The target is a phage gp6-like head-tail connector protein from Acidobacteriota, possibly a single domain of it: MGTVEMTIDDFYSPLDARSELMLDVTCRTLEEDPELKLCEGLRLIEATRTAISRIAPESLDLFESDMLPRMRSILMERFGLSELPSGPVN

The starting design is an antibody Fv: VH: EVQLVESGGGLVQPGGSLRLSCAASGFTLSRYGMHWVRQAPGKGLEWVAYISSSGGYTSYADSVKGRFTISADTSKNTAYLQMNSLRAEDTAVYYCARSRGYSSYLLLYWGQGTLVTVSS VL: DIQMTQSPSSLSASVGDRVTITCRASQSIENFLAWYQQKPGKAPKLLIYSASSLQSGVPSRFSGSRSGTDFTLTISSLQPEDFATYYCQQDLSKPLTFGQGTKVEIK

A model of the two together, with the target as the first chain:
Amino acid sequence: MGTVEMTIDDFYSPLDARSELMLDVTCRTLEEDPELKLCEGLRLIEATRTAISRIAPESLDLFESDMLPRMRSILMERFGLSELPSGPVN
Amino acid sequence: EVQLVESGGGLVQPGGSLRLSCAASGFTLSRYGMHWVRQAPGKGLEWVAYISSSGGYTSYADSVKGRFTISADTSKNTAYLQMNSLRAEDTAVYYCARSRGYSSYLLLYWGQGTLVTVSS
Amino acid sequence: DIQMTQSPSSLSASVGDRVTITCRASQSIENFLAWYQQKPGKAPKLLIYSASSLQSGVPSRFSGSRSGTDFTLTISSLQPEDFATYYCQQDLSKPLTFGQGTKVEIK
Repeated sequence: MGTVEMTIDDFYSPLDARSELMLDVTCRTLEEDPELKLCEGLRLIEATRTAISRIAPESLDLFESDMLPRMRSILMERFGLSELPSGPVN
Repeated sequence: EVQLVESGGGLVQPGGSLRLSCAASGFTLSRYGMHWVRQAPGKGLEWVAYISSSGGYTSYADSVKGRFTISADTSKNTAYLQMNSLRAEDTAVYYCARSRGYSSYLLLYWGQGTLVTVSS
Repeated sequence: DIQMTQSPSSLSASVGDRVTITCRASQSIENFLAWYQQKPGKAPKLLIYSASSLQSGVPSRFSGSRSGTDFTLTISSLQPEDFATYYCQQDLSKPLTFGQGTKVEIK
């Protein structure tokens, strides 16, 4: 049985390795999970922000500037939206 | 070592069809999205198409929507671009490229390209 | 779609010159901008990502900066191997879009 393979890009990132891996898996889920609903995608983005704030709080500013716009862009493209809901998540 | 090798280019008449291949090595196609980017002779770069690693999501430039289809065969570790209803303006060198990963659309690895000429 | 307007379309320079290339996005793209170098007959090579981050193995004479939707690639002291065509690209959303390119030629 082979090991579970998690591939991280060759580029150096200013985020630590745990955060990069979590963000890569999150983005893959947002783009590719065939069962994902919009509300689940929005909750996943918020859960990711919460996890970063706990595990690597020094990286939260970078997450909000460099990753959050990409995650939102993925959801908007996937669901054909021009903007995402910004109100309370049900 | 990551490598991408395009093939299938050639001369084709307007209205014709051509299928390009992008053979990947050094990584598993099932783990990465793939892109096609083209460059008309003496001109700039134009993004053409993207396929997600599962094949469940595809995206196309407006200039090729309805005429081109991107696909992948993970058993052959090869991506494809089916080009139908070809026009003179589709004449270009076609590159395949792999993004960094899902957190990034950066085109880190590129093939050397294959020339498609659409002419009477 | 996000339009990328790059200038100049070409420039002539001598070895040792400071070279500046600019790129403007038609809407906010945050720092989601990359710079590529392309030599004749070759595929593009990534130089800068996230507007200002230097790709591994790229010489430190290359740098990138951002002011709002205006982005700049600077080569501080041009070397013989830097004569090439340079492209900016937004990588925030698909369709990915490139600038028209800037050819840097020997004066």

Residues are numbered sequentially along each chain, and binder residues carry the label VH or VL. Every structure and binding outcome here is computed, not measured.

The starting design sits mainly against the target's helices. CDR-H2 hydrogen-bonds to target E31 and E32, while CDR-H3 lies along target D24, C27, R28 and M67 and reaches the loop around target F11. VL covers target P69 and forms salt bridges with target R70 and E77. Each mutant is made from, and compared with, the running best, which begins as this design.

What does VH Y32→L + Y102→W do?

Prediction: Affinity is lower, and the mutant cannot be placed reliably. VH Y32 in CDR-H1 only grazes the target, but VH Y102 in CDR-H3 lies against target C27 and R28 and hydrogen-bonds to target E32. Tryptophan is bulkier and lacks the hydroxyl, which may matter, though neither replacement is tested alone.

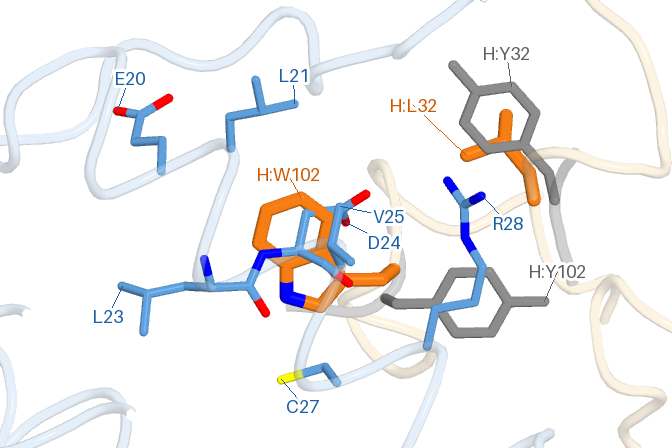
VH Y32→L + Y102→W laid onto the earlier pose near target D24, C27 and R28, with old side chains gray, new ones orange and target residues blue. Here and below, any dashes link polar atoms that lie close in one sampled model; the text goes by what most predictions agree on, which may be fewer bonds.

How does VH S53→Y + Y105→R fare?

Prediction: The pair is harmful and leaves the binding mode uncertain. VH S53 in CDR-H2 hydrogen-bonds to target E32, where a ring may not fit. VH Y105 in CDR-H3 lightly brushes target R70 and E77, so an arginine could meet either charge. Either replacement could be responsible.

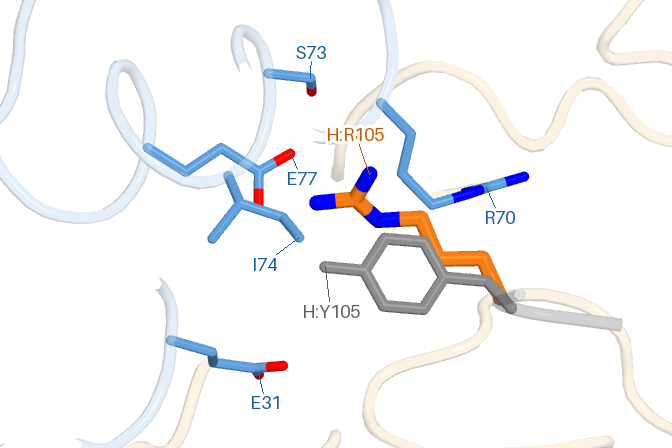
VH Y105→R laid onto the earlier pose near target R70, I74 and E77.

What follows from VL K94→D, in CDR-L3?

Prediction: This is a poorer binder, with no dependable pose. The lysine makes a salt bridge and a backbone hydrogen bond with target E77. Aspartate probably turns the charge attraction into repulsion.

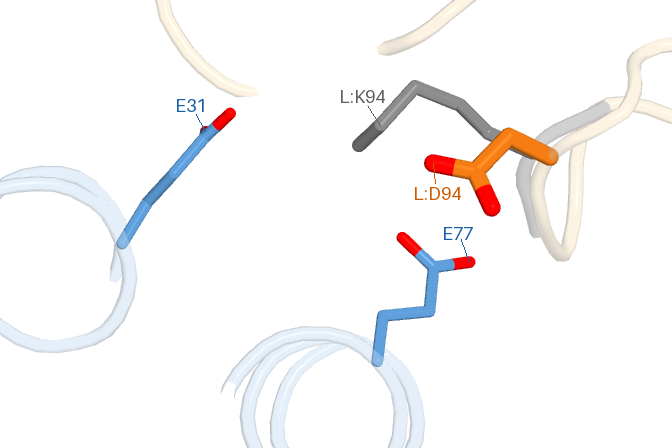
VL K94→D laid onto the earlier pose near target E31 and E77.

What is the effect of VH G101→R, in CDR-H3?

Prediction: The effect is positive, and the mutant becomes the running best. Glycine scarcely reaches target D24, whereas arginine forms salt bridges with target E20 and D24, likely supplying the charge this acidic patch favors. The pose shifts, settling VH Y102 against target L23, D24 and M67, while VH S53 loses a hydrogen bond to target E32.

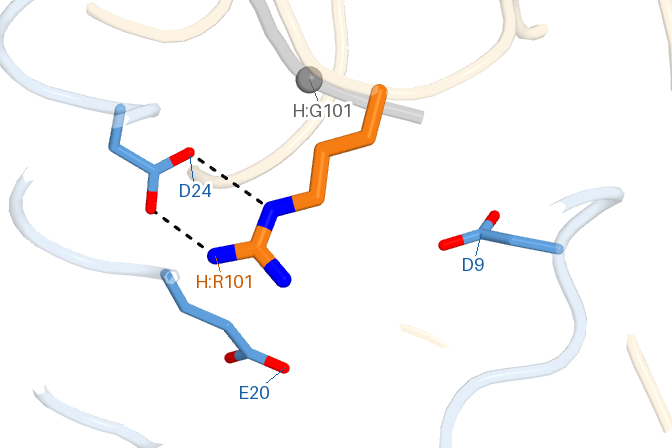
VH G101→R with target D9, E20 and D24.

How does VH Y57→S + VL S93→T compare?

Prediction: Affinity is higher, and both replacements are carried forward. In CDR-H2, the smaller serine still touches target E31 and E32. In CDR-L3, threonine turns a simple contact with target E77 into a hydrogen bond, although VL K94 loses its salt bridge there. VH R100 also gains a salt bridge with target D66. The benefit cannot be assigned to either replacement alone.

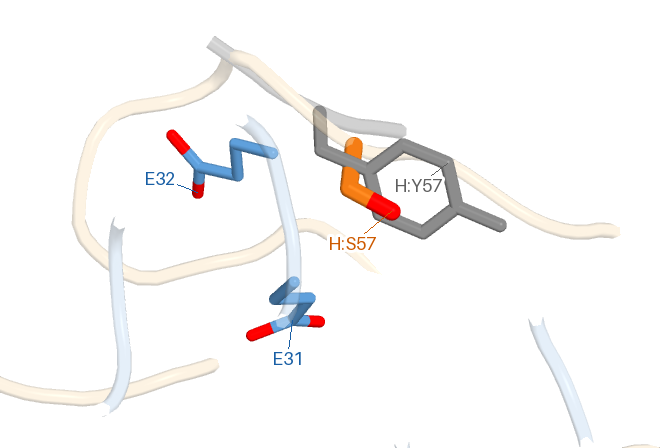
VH Y57→S with target E31 and E32.

What happens with VH Y102→F + S103→K, both in CDR-H3?

Prediction: The mutant is a much poorer binder. Phenylalanine keeps the tyrosine's contacts with target L23, D24 and M67. Lysine gives up the serine's hydrogen bond to target E31 and reaches the backbone of target D66 instead. The pose moves, and CDR-H2 loses contacts with target E31. The long lysine may drive this, but the missing hydroxyl could also contribute.

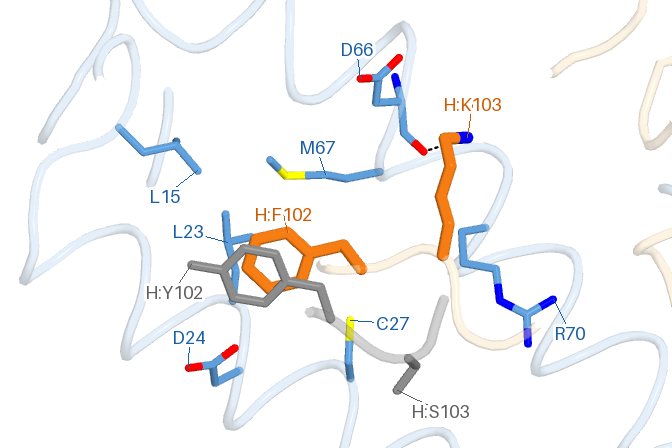
VH Y102→F + S103→K with target L23, D24, D66 and M67.

What does VH Y105→F do?

Prediction: It is very harmful, and no trustworthy pose emerges. In the running best, this tyrosine rests against target R70 and hydrogen-bonds to target E77. Phenylalanine lacks only the hydroxyl, suggesting that this hydrogen bond is an important anchor.

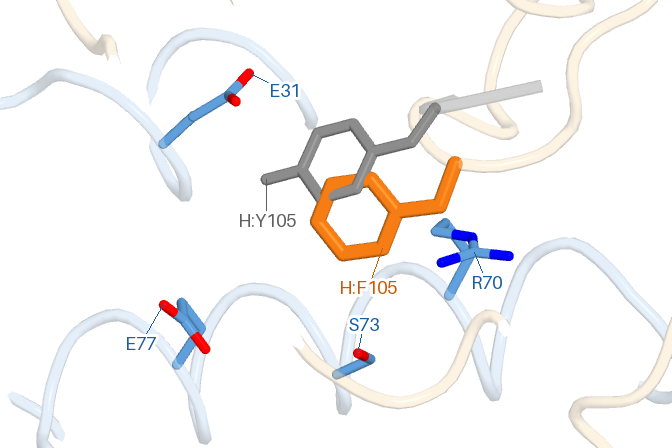
VH Y105→F near target R70, S73 and E77.

How does VH Y50→K, in CDR-H2, fare?

Prediction: Affinity is far lower, and the mutant's placement is uncertain. The tyrosine both leans on target E31 and hydrogen-bonds to it. Lysine offers a complementary charge, but a flexible chain apparently cannot stand in for a rigid ring that holds its donor in place.

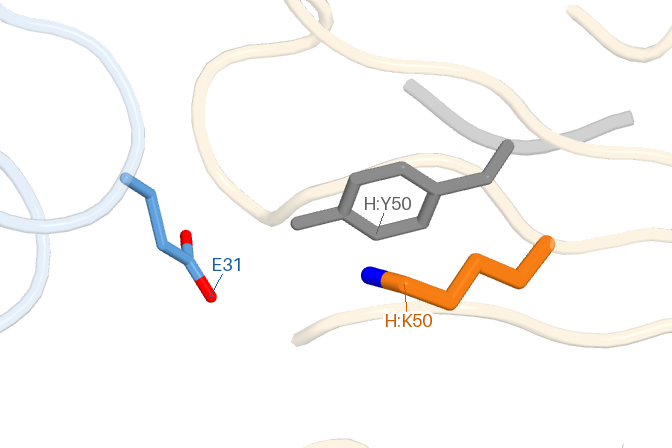
VH Y50→K near target E31.

What comes of VH G56→R, also in CDR-H2?

Prediction: The effect is negative. Arginine, like glycine, only skims target E32 and forms no salt bridge. The pose shifts, with VH R98 trading target D9 for D10 and VH S57 leaving target E31. The contacts do not clearly explain the loss, though the loop may need glycine's flexibility.

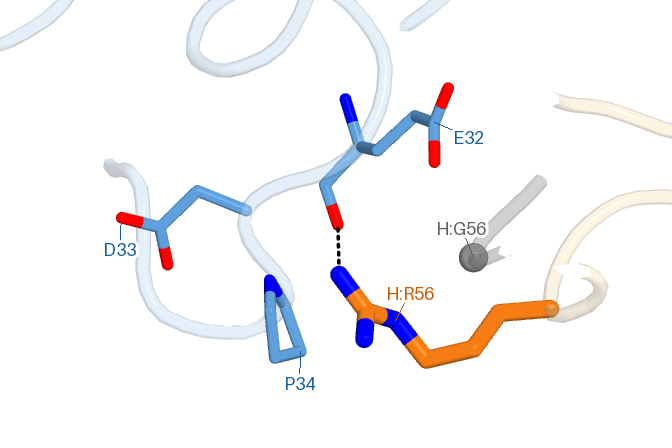
VH G56→R with target E32, D33 and P34.

What about VL K94→N?

Prediction: This replacement is strongly harmful and yields no reliable pose. The lysine lies against target E77 and hydrogen-bonds to it through its backbone. Since neutral asparagine also does badly, repulsion alone cannot explain the results at this position. Lysine's length or positive charge probably matters, even when no salt bridge is modelled.

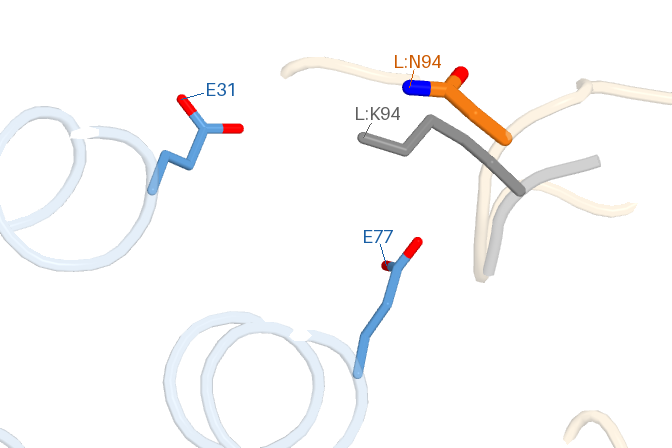
VL K94→N near target E31 and E77.

How does VH R98→S, at the base of CDR-H3, compare?

Prediction: The mutant is a poorer binder. Arginine forms a salt bridge with target D9, while serine makes no lasting contact. The pose shifts and, despite new VL contacts, the salt bridges from VH R100 to target D66 and VH R101 to target D24 disappear. VH R98 may therefore help position the whole loop.

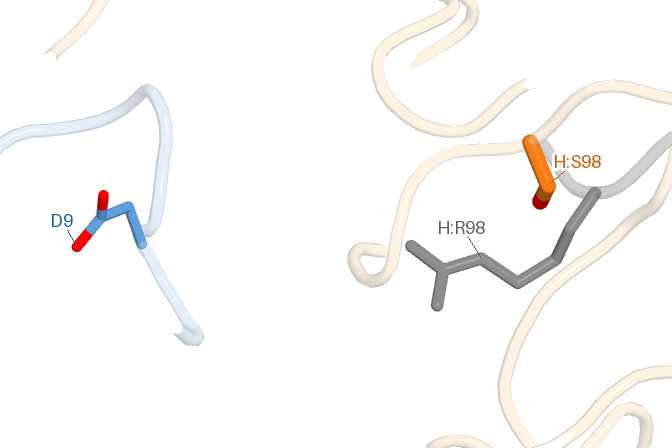
VH R98→S with target D9.

What is the effect of VH S104→F, in CDR-H3?

Prediction: It is helpful, giving a new running best. Serine hardly meets target R70, but phenylalanine nestles among target C27, E31, R70 and I74, probably filling unused space between the helices. As the pose adjusts, VH R31 gains a salt bridge with target E20. The gain comes even though VH S103 loses its hydrogen bond to target E31 and VH R100 nears the like charge of target R70.

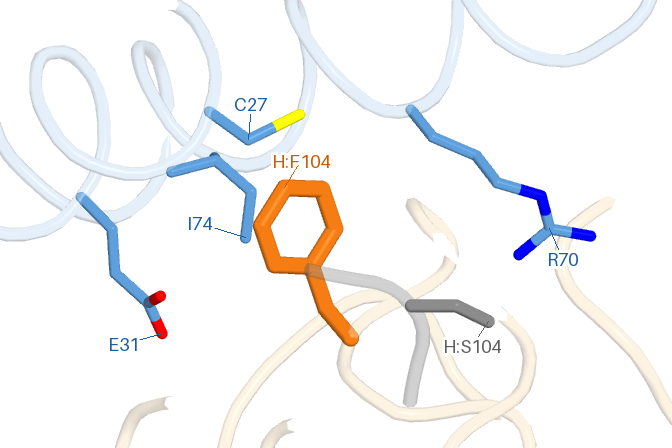
VH S104→F with target C27, E31, R70 and I74.

What follows from VH Y32→F?

Prediction: The replacement is harmless but brings no gain, so it is not kept. Tyrosine only brushes target D9, and phenylalanine has no steady contact, so the hydroxyl seems dispensable. Hydrogen bonds from VH Y102 to target E20 and VL S50 to target D66 disappear without evident cost.

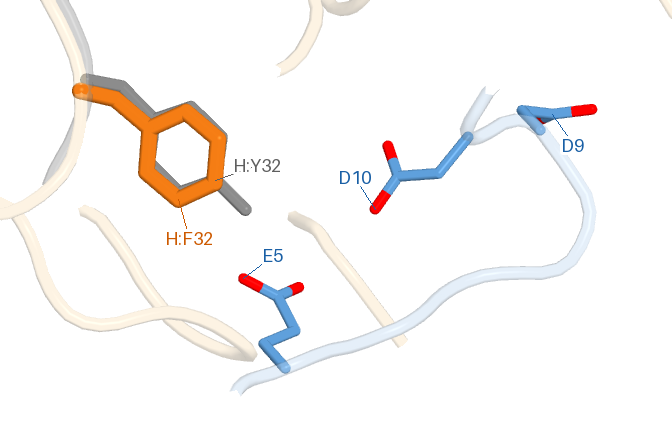
VH Y32→F with target E5, D9 and D10.

How does VH F104→S + L106→K fare?

Prediction: Affinity is much lower, with no convincing pose. Serine removes the ring lodged between target C27 and I74. Lysine replaces a CDR-H3 leucine at the fringe of target R70, possibly bringing like charges together. Earlier designs dock with serine at VH 104, so the lysine may add to the damage, but it is not tested alone.

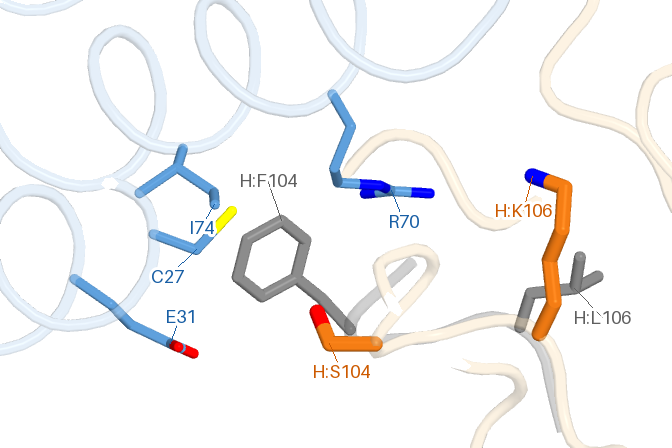
VH F104→S + L106→K near target C27, E31, R70 and I74.

What does VH Y105→F do now that its neighbor is VH F104?

Prediction: The effect is again strongly negative. This time a pose is obtained, in which the ring still touches target I74 but loses both its contact and its hydrogen bond with target E77. The same result in a different background strengthens the case for the hydroxyl.

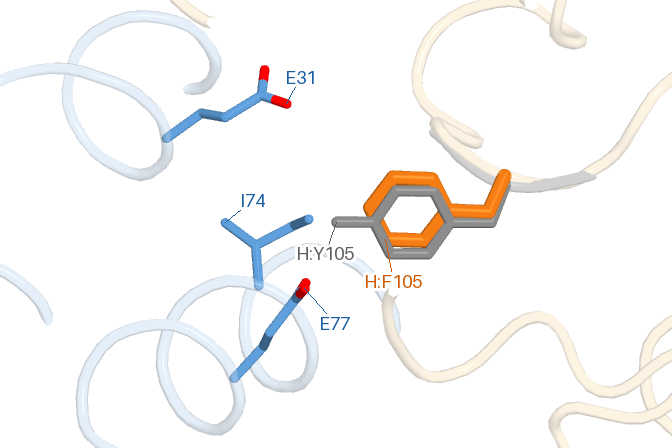
VH Y105→F with target E31, I74 and E77.

What happens with VH R101→T?

Prediction: This is a far poorer binder. Threonine touches target D24 but cannot reproduce the arginine's salt bridges with target E20 and D24. In the shifted pose, VH R31 leaves target E20 and approaches the like-charged target R28, and VH R98 loses target D9. With arginine outperforming both glycine and threonine, reach and positive charge appear to be what count.

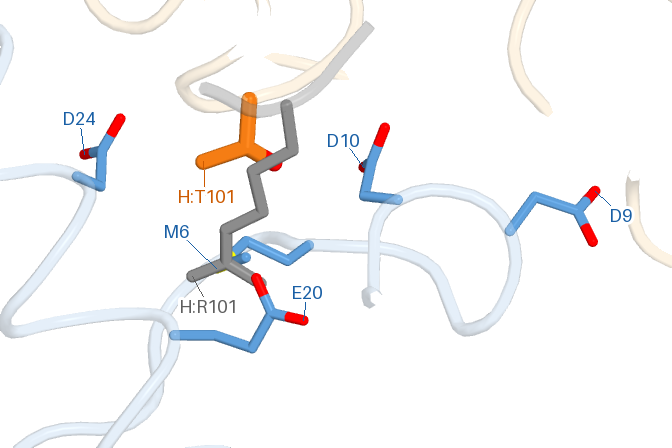
VH R101→T with target D9, E20 and D24.

How does VH S103→G compare?

Prediction: Affinity is about the same, and the running best stands. Serine rests against target R70, which glycine only grazes, and VL Y49 loses contact with target F11. The serine side chain seems to contribute little in this pose.

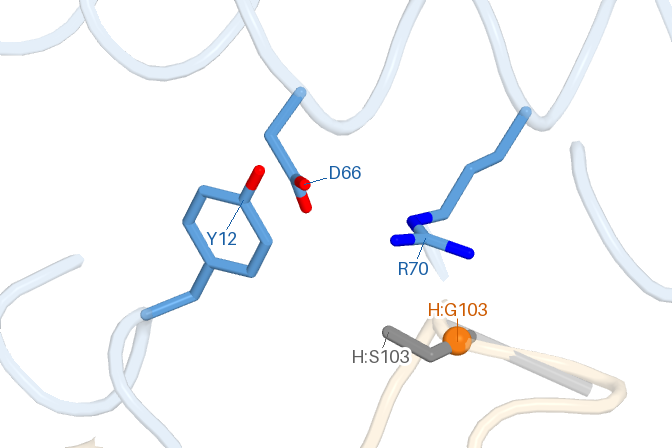
VH S103→G with target Y12, D66 and R70.

The best design overall carries VH Y57→S + G101→R + S104→F + VL S93→T. It is a far better predicted binder than the starting design, although its modelled interface is only moderately confident.

Its sequence is: VH: EVQLVESGGGLVQPGGSLRLSCAASGFTLSRYGMHWVRQAPGKGLEWVAYISSSGGSTSYADSVKGRFTISADTSKNTAYLQMNSLRAEDTAVYYCARSRRYSFYLLLYWGQGTLVTVSS VL: DIQMTQSPSSLSASVGDRVTITCRASQSIENFLAWYQQKPGKAPKLLIYSASSLQSGVPSRFSGSRSGTDFTLTISSLQPEDFATYYCQQDLTKPLTFGQGTKVEIK

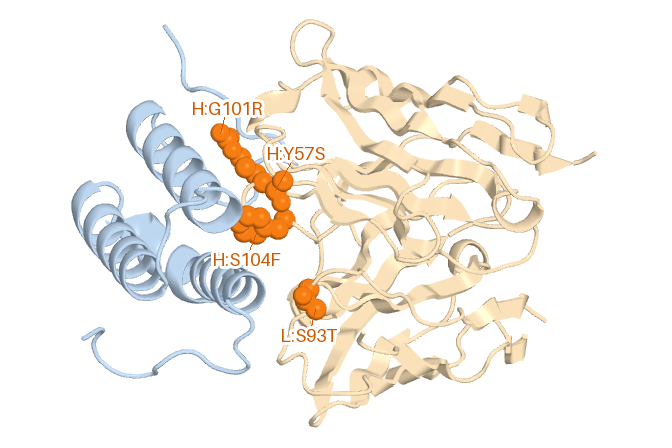
The whole final complex, with the target pale blue, the binder pale orange and side chains that differ from the start as orange spheres.

Against this target, the predictions favor long, positive side chains that reach particular acidic residues: VH R101 for target E20 and D24, VH R98 for target D9, and VL K94 for target E77. They also favor an aromatic ring at VH 104, between target C27 and I74, and tyrosines at VH 50 and VH 105, which hydrogen-bond to target E31 and E77. VH Y102 lies against target L23 and M67, and VL D91 pairs with target R70, though neither is tested alone. VH S57 and VL T93 are supported only as a pair.

There is some latitude at VH 32, which accepts phenylalanine, and at VH 103, which accepts glycine. The predictions argue against removing the hydroxyl of VH Y105, swapping the anchoring arginines or lysine for short side chains, or adding positive charge merely because an acidic residue is near, as at VH 50 and VH 56.